# Side-chain variants of a nanobody against chloroplast initiation factor IF-1

The starting design was a 118-residue nanobody, modelled against several strands and adjoining loops of chloroplastic translation initiation factor IF-1 from Cupressales. All structures were predicted, and every binding outcome was inferred from them rather than measured.

Target sequence: MSTKKNFVTVEGVVTIAYPNGMFLVHLDNDIDVLTVVSGKIRYRTIRVVPGDRVTVELPLYDLSKGRIIYRHPVKRNDDDDFISATDQY

Starting design: QVQLQESGGGLVQPGGSLRLSCAASGFTLGDFSASWVRQAPGEGREWVSSIFPKGGPTYYADSVKGRFTIARDNVKNTLYLLMDSLKSDDTAVYYCARHDTAAMEESWGQGTQVTVSS

Predicted starting complex, target first:
């Protein structure tokens, strides 16, 4: 069972970072959401910038309160090449 | 001016059906997320259903899943809640809400009473 009832998470891309610490995120379902970063992101000093892929949490009982809860890491290189290069003969 | 007006409530027997309407004015309903929330006498508000903009997904509380359907008519600028297999536990005032996710704002209607009684 999910530990957070009545929430939905949707991935998206940060489009605008505002000076007041808010971020406009274009979600993968074509919705724009004005968001703040979660306390965990602020505590870990994770910097969020336009172009970052993020996960946004939306409470179903109040869809106006979007929050960035995760910044996705940069897509890794083509690991097939890496894996081949590190294979032993 | 953003306005939401619910209607379609009434008295119905257990097992019956109702369709609630939420007429929107001052904005295009299909551009925003919307929700139904209910409140029984002496209880806190309980989230019922939500719909995302345009053709986006719908969500339901476990207590109504399979019995209620949220829908939107863009021509009439109206949100609906289709309620089937009604039970006495469904007795409440039902409210619709608009969520402006780009602005972090929420607007509510005044509610419509649904009473399920034998």
């Amino acid at each position: 069972m999910s530990t957070k009832k009545n929430f939905v998470t949707v991935e998206g891309v940060v489009t605008i970072a505002y000076p007041n610490g808010m971020f406009l995120v274009h979600l993968d379902n074509d919705i724009d959401v004005l968001t703040v970063v979660s306390g965990k992101i602020r505590y870990r000093t994770i910097r969020v910038v336009p172009g970052d892929r993020v996960t946004v949490e939306l409470p179903l009982y109040d869809l106006s309160k979007g929050r960035i809860i995760y910044r996705h890491p940069v897509k890794r290189n083509d690991d097939d090449d890496f894996i081949s290069a590190t294979d032993q003969y | 001016q953003v306005q939401l007006q619910e209607s379609g409530g009434g008295l119905v027997q257990p097992g019956g059906s109702l369709r609630l309407s939420c007429a929107a004015s001052g904005f295009t309903l299909g551009d925003f997320s919307a929700s139904w929330v209910r409140q029984a006498p002496g209880e806190g508000r309980e989230w019922v259903s939500s719909i995302f903009p345009k053709g986006g997904p719908t969500y339901y509380a476990d207590s109504v899943k399979g019995r209620f359907t949220i829908a939107r008519d863009n021509v009439k600028n109206t949100l609906y809640l289709l309620m089937d297999s009604l039970k006495s536990d469904d007795t409440a005032v039902y409210y619709c809400a608009r969520h402006d996710t780009a602005a972090m704002e929420e607007s509510w209607g005044q509610g419509t009473q649904v009473t399920v009684s034998s």

Residues are numbered sequentially along each chain, not by an antibody scheme. Binder Trp47 and Ser50 hydrogen-bonded to the backbone of target Leu60, while binder Tyr59 lay against target Val8 and Leu60. Binder Phe52 covered a hydrophobic patch formed by target Val8, Ile31, Leu58 and Leu63. In the binder's CDR3 loop, His99 rested on target Asp62 and Leu63, and Thr101 paired its backbone with that of target Leu34. Each design was made from, and compared with, the best so far, termed the incumbent.

## S50G and D100G

The S50G/D100G variant was predicted to be a weaker binder than the incumbent. Glycine removed the binder's Ser50 hydroxyl, which had bonded to the target's Leu60 backbone, whereas binder Asp100 had only grazed target Ser64. No reliable pose emerged, so the missing bond and added backbone flexibility remained only possible causes.

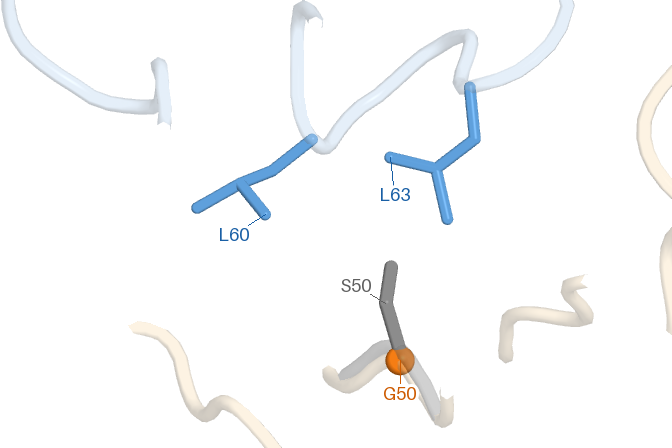
S50G overlaid on the earlier pose, with the old side chain in gray, the new residue in orange, and target Leu60 and Leu63 in blue. Each close-up shows one of several predicted models, with close polar atoms joined by dashes; the description keeps to bonds found in a majority of the models.

## M104R

Put simply, M104R made the binder stick more tightly in the prediction. Binder Met104 had rested against target Leu34 and Thr35. Arginine lay along target Leu34 and Lys65 and hydrogen-bonded to the backbones of Leu34 and Gly66. Its long stem and hydrogen-donating tip apparently outweighed two lost contacts, binder Phe52 with target Ile31 and binder Thr101 with target Leu63. This design became the incumbent.

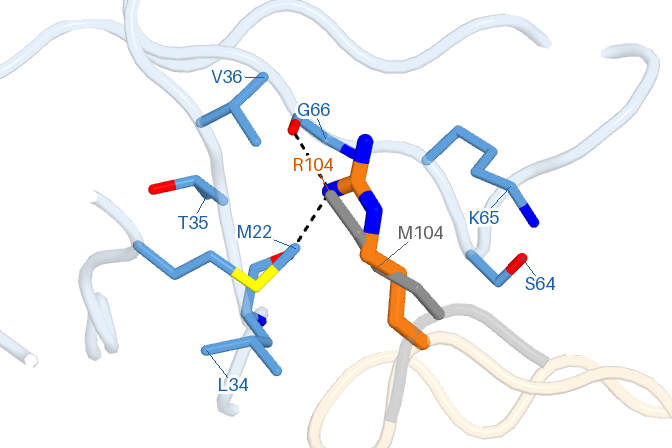
M104R beside target Leu34, Thr35, Lys65 and Gly66.

## S35N and R104K

Variant S35N/R104K behaved computationally as a compromised binder. Lysine kept the charge of binder Arg104 but lacked its branched guanidinium group, which may have been suited to bridging the target's Leu34 and Gly66 backbones. Binder Ser35 had scarcely reached target Leu60, yet its mutation could also have been responsible, and the variant could not be placed with confidence.

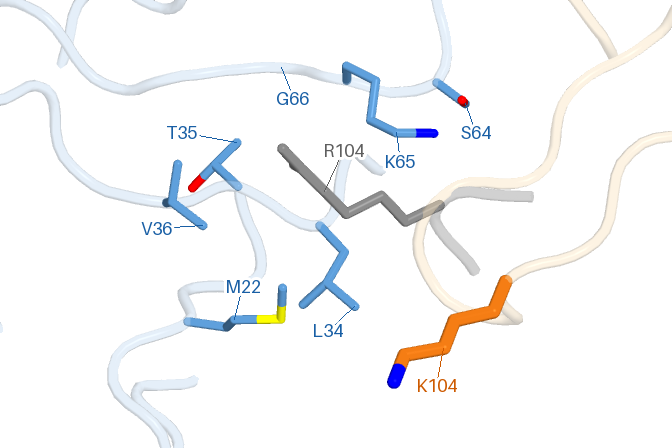
R104K overlaid on the earlier pose, near target Leu34, Lys65 and Gly66.

## P53L and R104Y

With P53L and R104Y in place, the incumbent was roughly matched in predicted binding. Binder Leu53 touched target Ile31, as proline had. Binder Tyr104 gave up arginine's hydrogen bonds but spread over target Met22, Leu34, Val36 and Lys65, bonding to the last through its own backbone. Broader packing and gains elsewhere, including a bond from binder His99 to target Asp62, may have compensated. Neither mutation was retained.

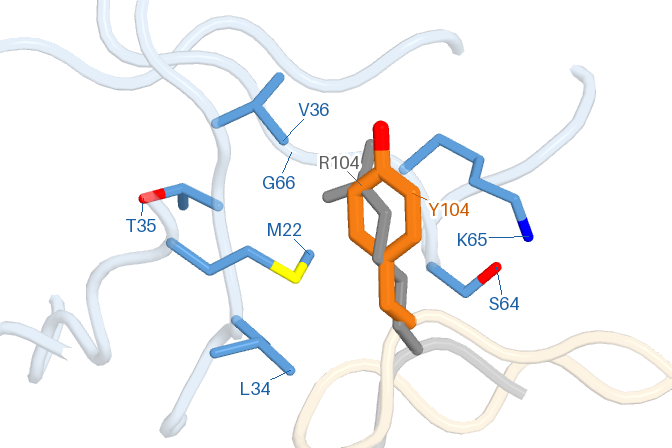
R104Y among target Met22, Leu34, Val36 and Lys65.

## S50F and E105T

The S50F/E105T design was flagged by prediction as probably far looser than the incumbent. Phenylalanine could not replace the hydrogen bond from binder Ser50 to the target's Leu60 backbone, and its ring may have crowded that loop. Binder Glu105 had made only glancing contact with target Ser64. No dependable pose was available to test this reading.

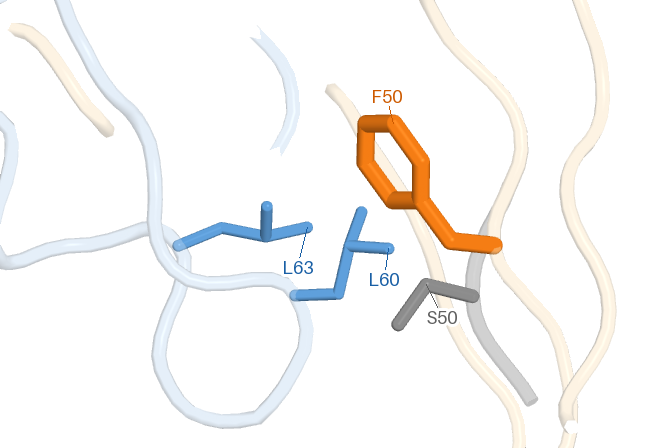
S50F next to target Leu60 and Leu63.

## S50Y

The S50Y variant was predicted to be a far weaker binder than the incumbent. Its placement was uncertain, but the single mutation isolated binder position 50. Tyrosine carries its hydroxyl much farther from the main chain than serine does, suggesting that bonding to the target's Leu60 backbone required a short side chain as well as a polar one.

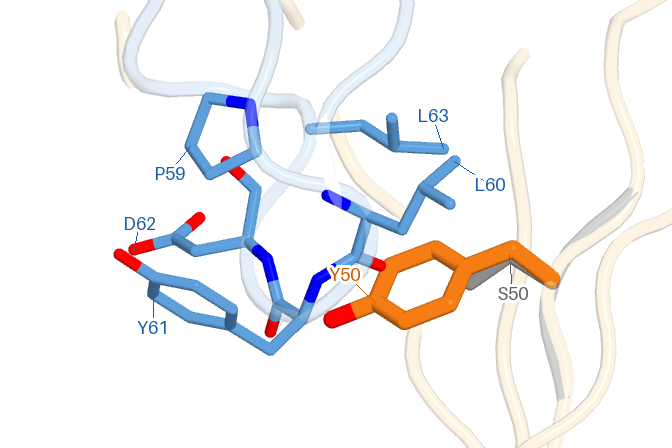
S50Y overlaid on the earlier pose, beside target Pro59 through Leu63.

## S50G and Y59A

In short, S50G with Y59A was predicted to make the binder hold much less tightly. The pair removed both the serine hydroxyl that had bonded to target Leu60 and the tyrosine ring that had covered target Val8 and Leu60. Two supports for the same loop were plausibly lost together, although no trustworthy pose was obtained.

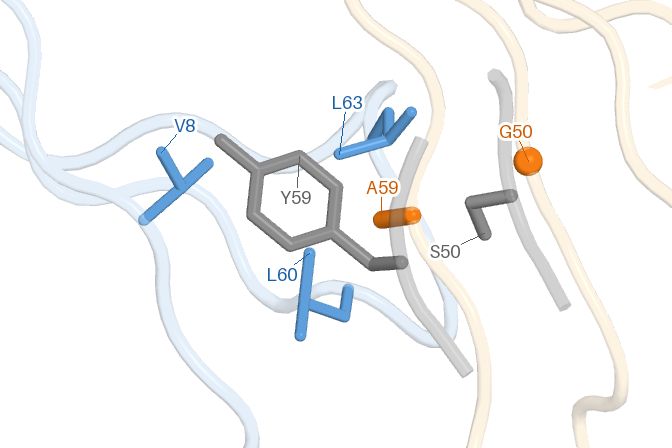
Y59A and S50G with target Val8, Leu60 and Leu63.

## T101W and E106T

Variant T101W/E106T behaved as a greatly improved binder in the model. Binder Thr101 had touched target Val33 and bonded to the Asp32 backbone. Tryptophan kept the main-chain pairing with target Leu34, bonded to the Leu63 backbone instead of Asp32, and reached across Leu27, Ile31, Val33, Leu58 and Leu63, while binder Phe52 lost contact with target Leu58.

Binder Glu106 had held a negative charge near target Asp62, whereas threonine hydrogen-bonded to that aspartate and to target Ser64. Hydrophobic burial and relief of repulsion could both have contributed. The two mutations were carried forward.

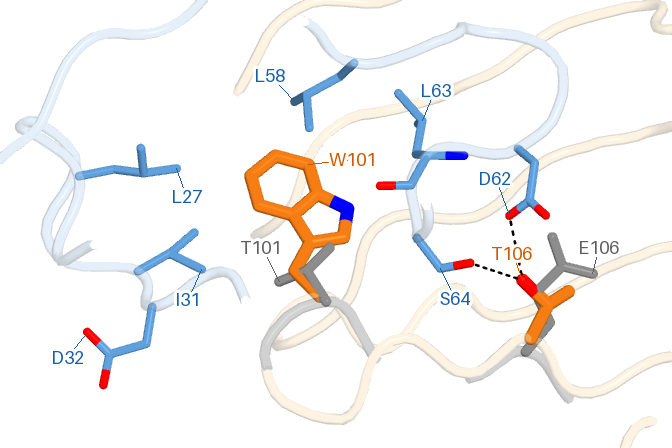
T101W and E106T with target Leu27, Ile31, Leu58, Asp62, Leu63 and Ser64.

## S35W

When S35W was introduced, the incumbent remained by far the better predicted binder. Binder Ser35 had only brushed target Leu60 and Leu63, and the variant yielded no reliable pose. The bulky indole probably did not fit, since sparse contact need not imply spare room.

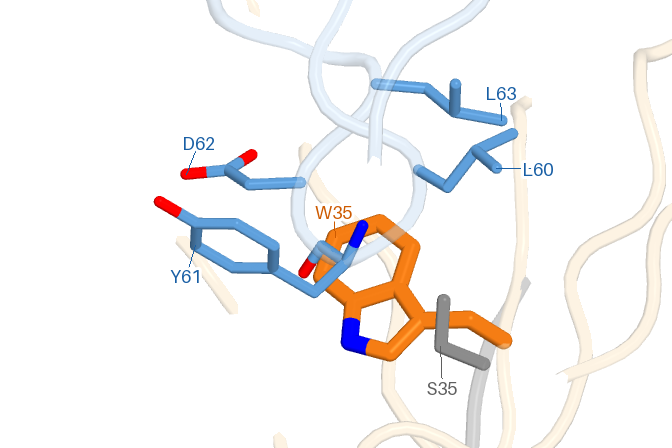
S35W facing target Leu60 through Leu63.

## F52S and H99Y

Prediction marked F52S/H99Y as probably much looser than the incumbent. Binder Phe52 had covered target Val8, Val10 and Leu63, a nonpolar surface poorly suited to a small, polar serine. Tyrosine also enlarged binder position 99, where histidine had fitted against target Asp62, Leu63 and Ser64. The new arrangement was unresolved, and either mutation could have caused the loss.

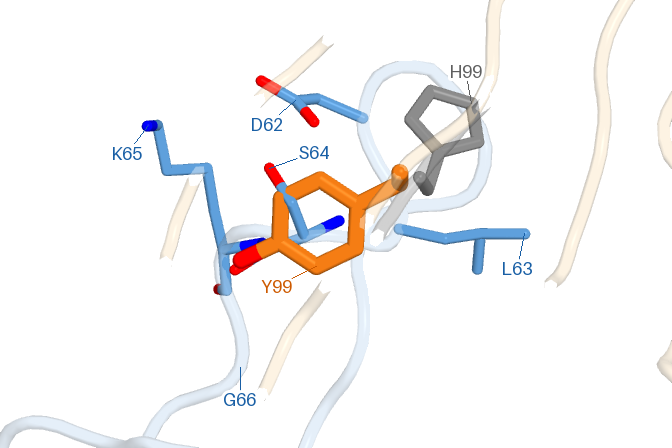
H99Y overlaid on the earlier pose, along target Asp62 through Gly66.

## F32Y and W101M

The F32Y/W101M variant was computed to be a stronger binder than the incumbent. Binder Met101 gave up tryptophan's contact with target Leu27 and its bond to Leu63, but still touched Ile31, Val33, Leu58 and Leu63 and paired with the Leu34 backbone. Binder Phe52 regained target Ile31 and Leu58, suggesting that flexible methionine shared the patch more easily. Binder position 32 made no consistent target contact before or after, though an indirect effect remained possible. Both mutations entered the incumbent.

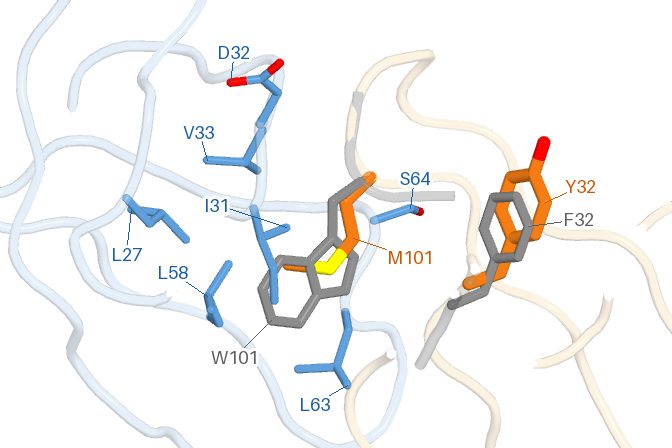
W101M and F32Y, shown with target Leu27, Ile31, Val33, Leu58 and Leu63.

## D100Q and M101Y

Put plainly, D100Q with M101Y made the modelled binder stick far less tightly. Binder Gln100 skimmed target Ser64, as aspartate had. Binder Tyr101 kept most of methionine's contacts but lost target Leu58, and neighbouring binder Ala102 lost its packing and backbone bond with target Asp32. Because tryptophan had been accommodated, tyrosine's shape or hydroxyl seemed a likelier problem than its size, although D100Q could not be excluded.

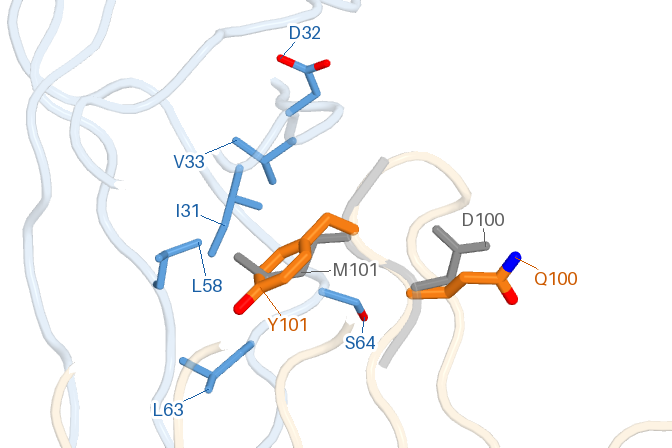
M101Y and D100Q with target Ile31, Asp32, Val33, Leu58, Leu63 and Ser64.

## Y59E and T106I

Variant Y59E/T106I behaved as a severely compromised binder in the prediction. Binder Glu59 retained target Leu60 but lost Val8, while binder Ile106 touched target Asp62 without threonine's two hydrogen bonds. Each mutation appeared to mismatch its surroundings, placing charge on a nonpolar surface or hydrocarbon beside polar groups. Among other changes, the binder's own Asp62 lost a salt bridge to target Lys5, and binder Lys54 gained one to target Asp30.

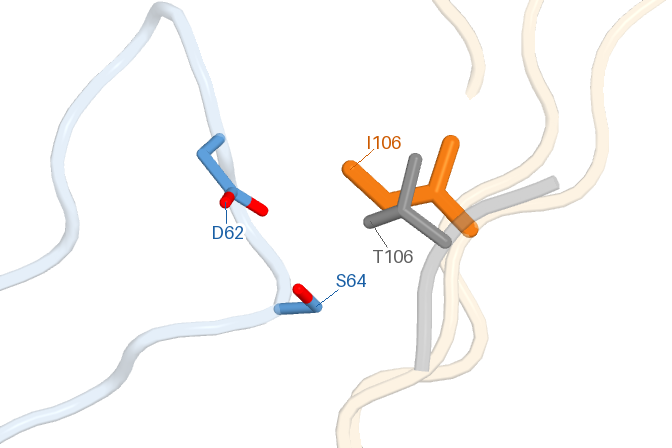
T106I beside target Asp62 and Ser64.

## S33N and R104G

With S33N and R104G applied, the incumbent was expected to remain much the better binder. Binder Asn33 preserved serine's contact with target Leu63. Binder Arg104 had by then spanned target Met22, Leu34, Val36 and Lys65 while making two hydrogen bonds, but glycine merely grazed target Leu34 and Ser64. Binder His99 also lost target Asp62 and Ser64, so removing the arginine may have loosened CDR3 more widely.

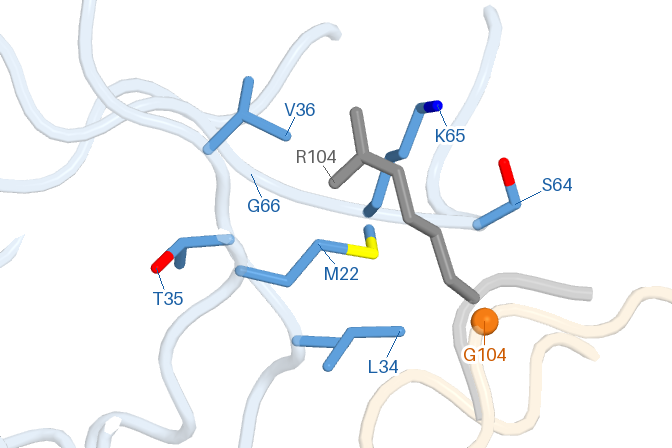
R104G opposite target Met22, Leu34, Val36, Ser64, Lys65 and Gly66.

## F52N and H99Y

The F52N/H99Y design registered in the model as probably far looser than the incumbent. Binder Asn52 abandoned the hydrophobic patch and only brushed target Asn29. Binder Tyr99 still touched target Asp62 and Leu63 but lacked histidine's bond to Asp62. The pose shifted, and losses elsewhere included the bond from binder Ser50 to target Leu60. Since both Phe52 replacements came with H99Y, the two positions could not be judged separately.

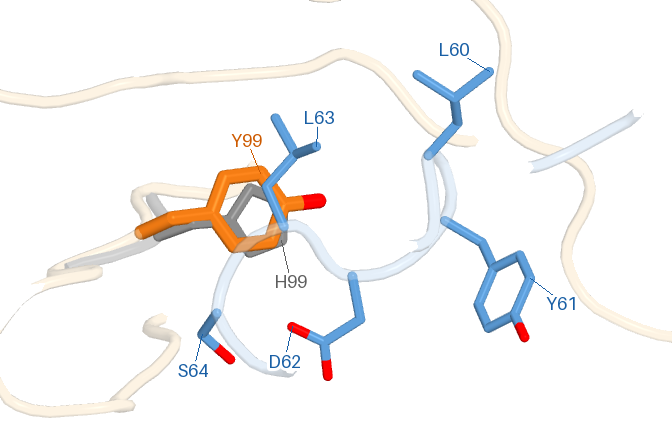
H99Y against target Leu60 through Ser64.

## S35Y and R104E

The S35Y/R104E variant was predicted to bind far more weakly than the incumbent. Glutamate could not donate the hydrogen bonds that binder Arg104 had made to target Leu34 and Gly66, whatever its attraction to target Lys65. Tyrosine may also have crowded binder position 35, where serine had lightly touched target Tyr61. Without a credible pose, both explanations remained tentative.

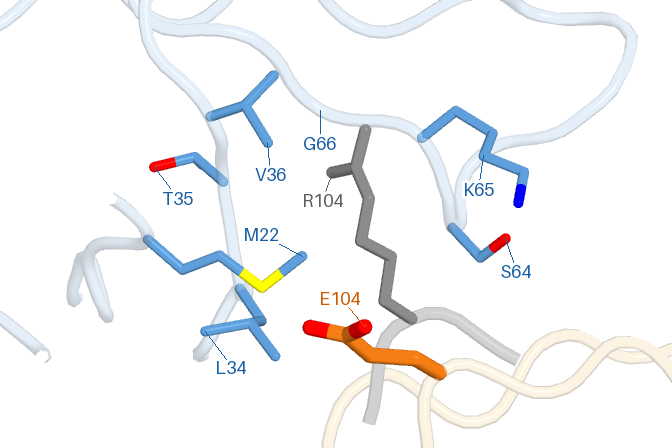
R104E overlaid on the earlier pose, near target Leu34, Lys65 and Gly66.

## F32Y, T101M, M104R and E106T combined

The best design carried these four mutations. Its interface was modelled with confidence, and its predicted binding was far better than that of the start.

Final design: QVQLQESGGGLVQPGGSLRLSCAASGFTLGDYSASWVRQAPGEGREWVSSIFPKGGPTYYADSVKGRFTIARDNVKNTLYLLMDSLKSDDTAVYYCARHDMAARETSWGQGTQVTVSS

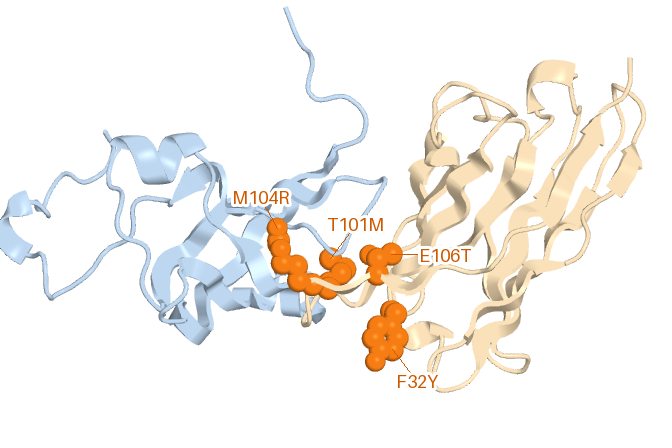
The final complex, with the target in pale blue, the binder in pale orange, and the F32Y, T101M, M104R and E106T side chains as orange spheres.

The predictions favoured hydrophobic cover for target Val8, Ile31, Val33, Leu58 and Leu63, shared between binder Phe52 and a flexible Met101, with the backbones of binder residues 101 and 102 paired to the target strand. At binder position 104 they favoured a long side chain that both packed and hydrogen-bonded. Arginine served despite the like charge of target Lys65, and tyrosine was comparable alongside P53L. Target Asp62 and Ser64 were best met by compact hydrogen-bonding partners, binder His99 and Thr106. Around target Leu60, the preferred arrangement combined the binder's aromatic Trp47 and Tyr59 with a small, polar Ser50.

The clearest thing to avoid was aromatic bulk at binder position 35 or 50. Paired mutations also argued, less directly, against glycine at 50, small polar residues at 52, loss of the ring at 59, tyrosine at 99 or 101, glycine, lysine or glutamate at 104, and acidic or purely nonpolar side chains at 106.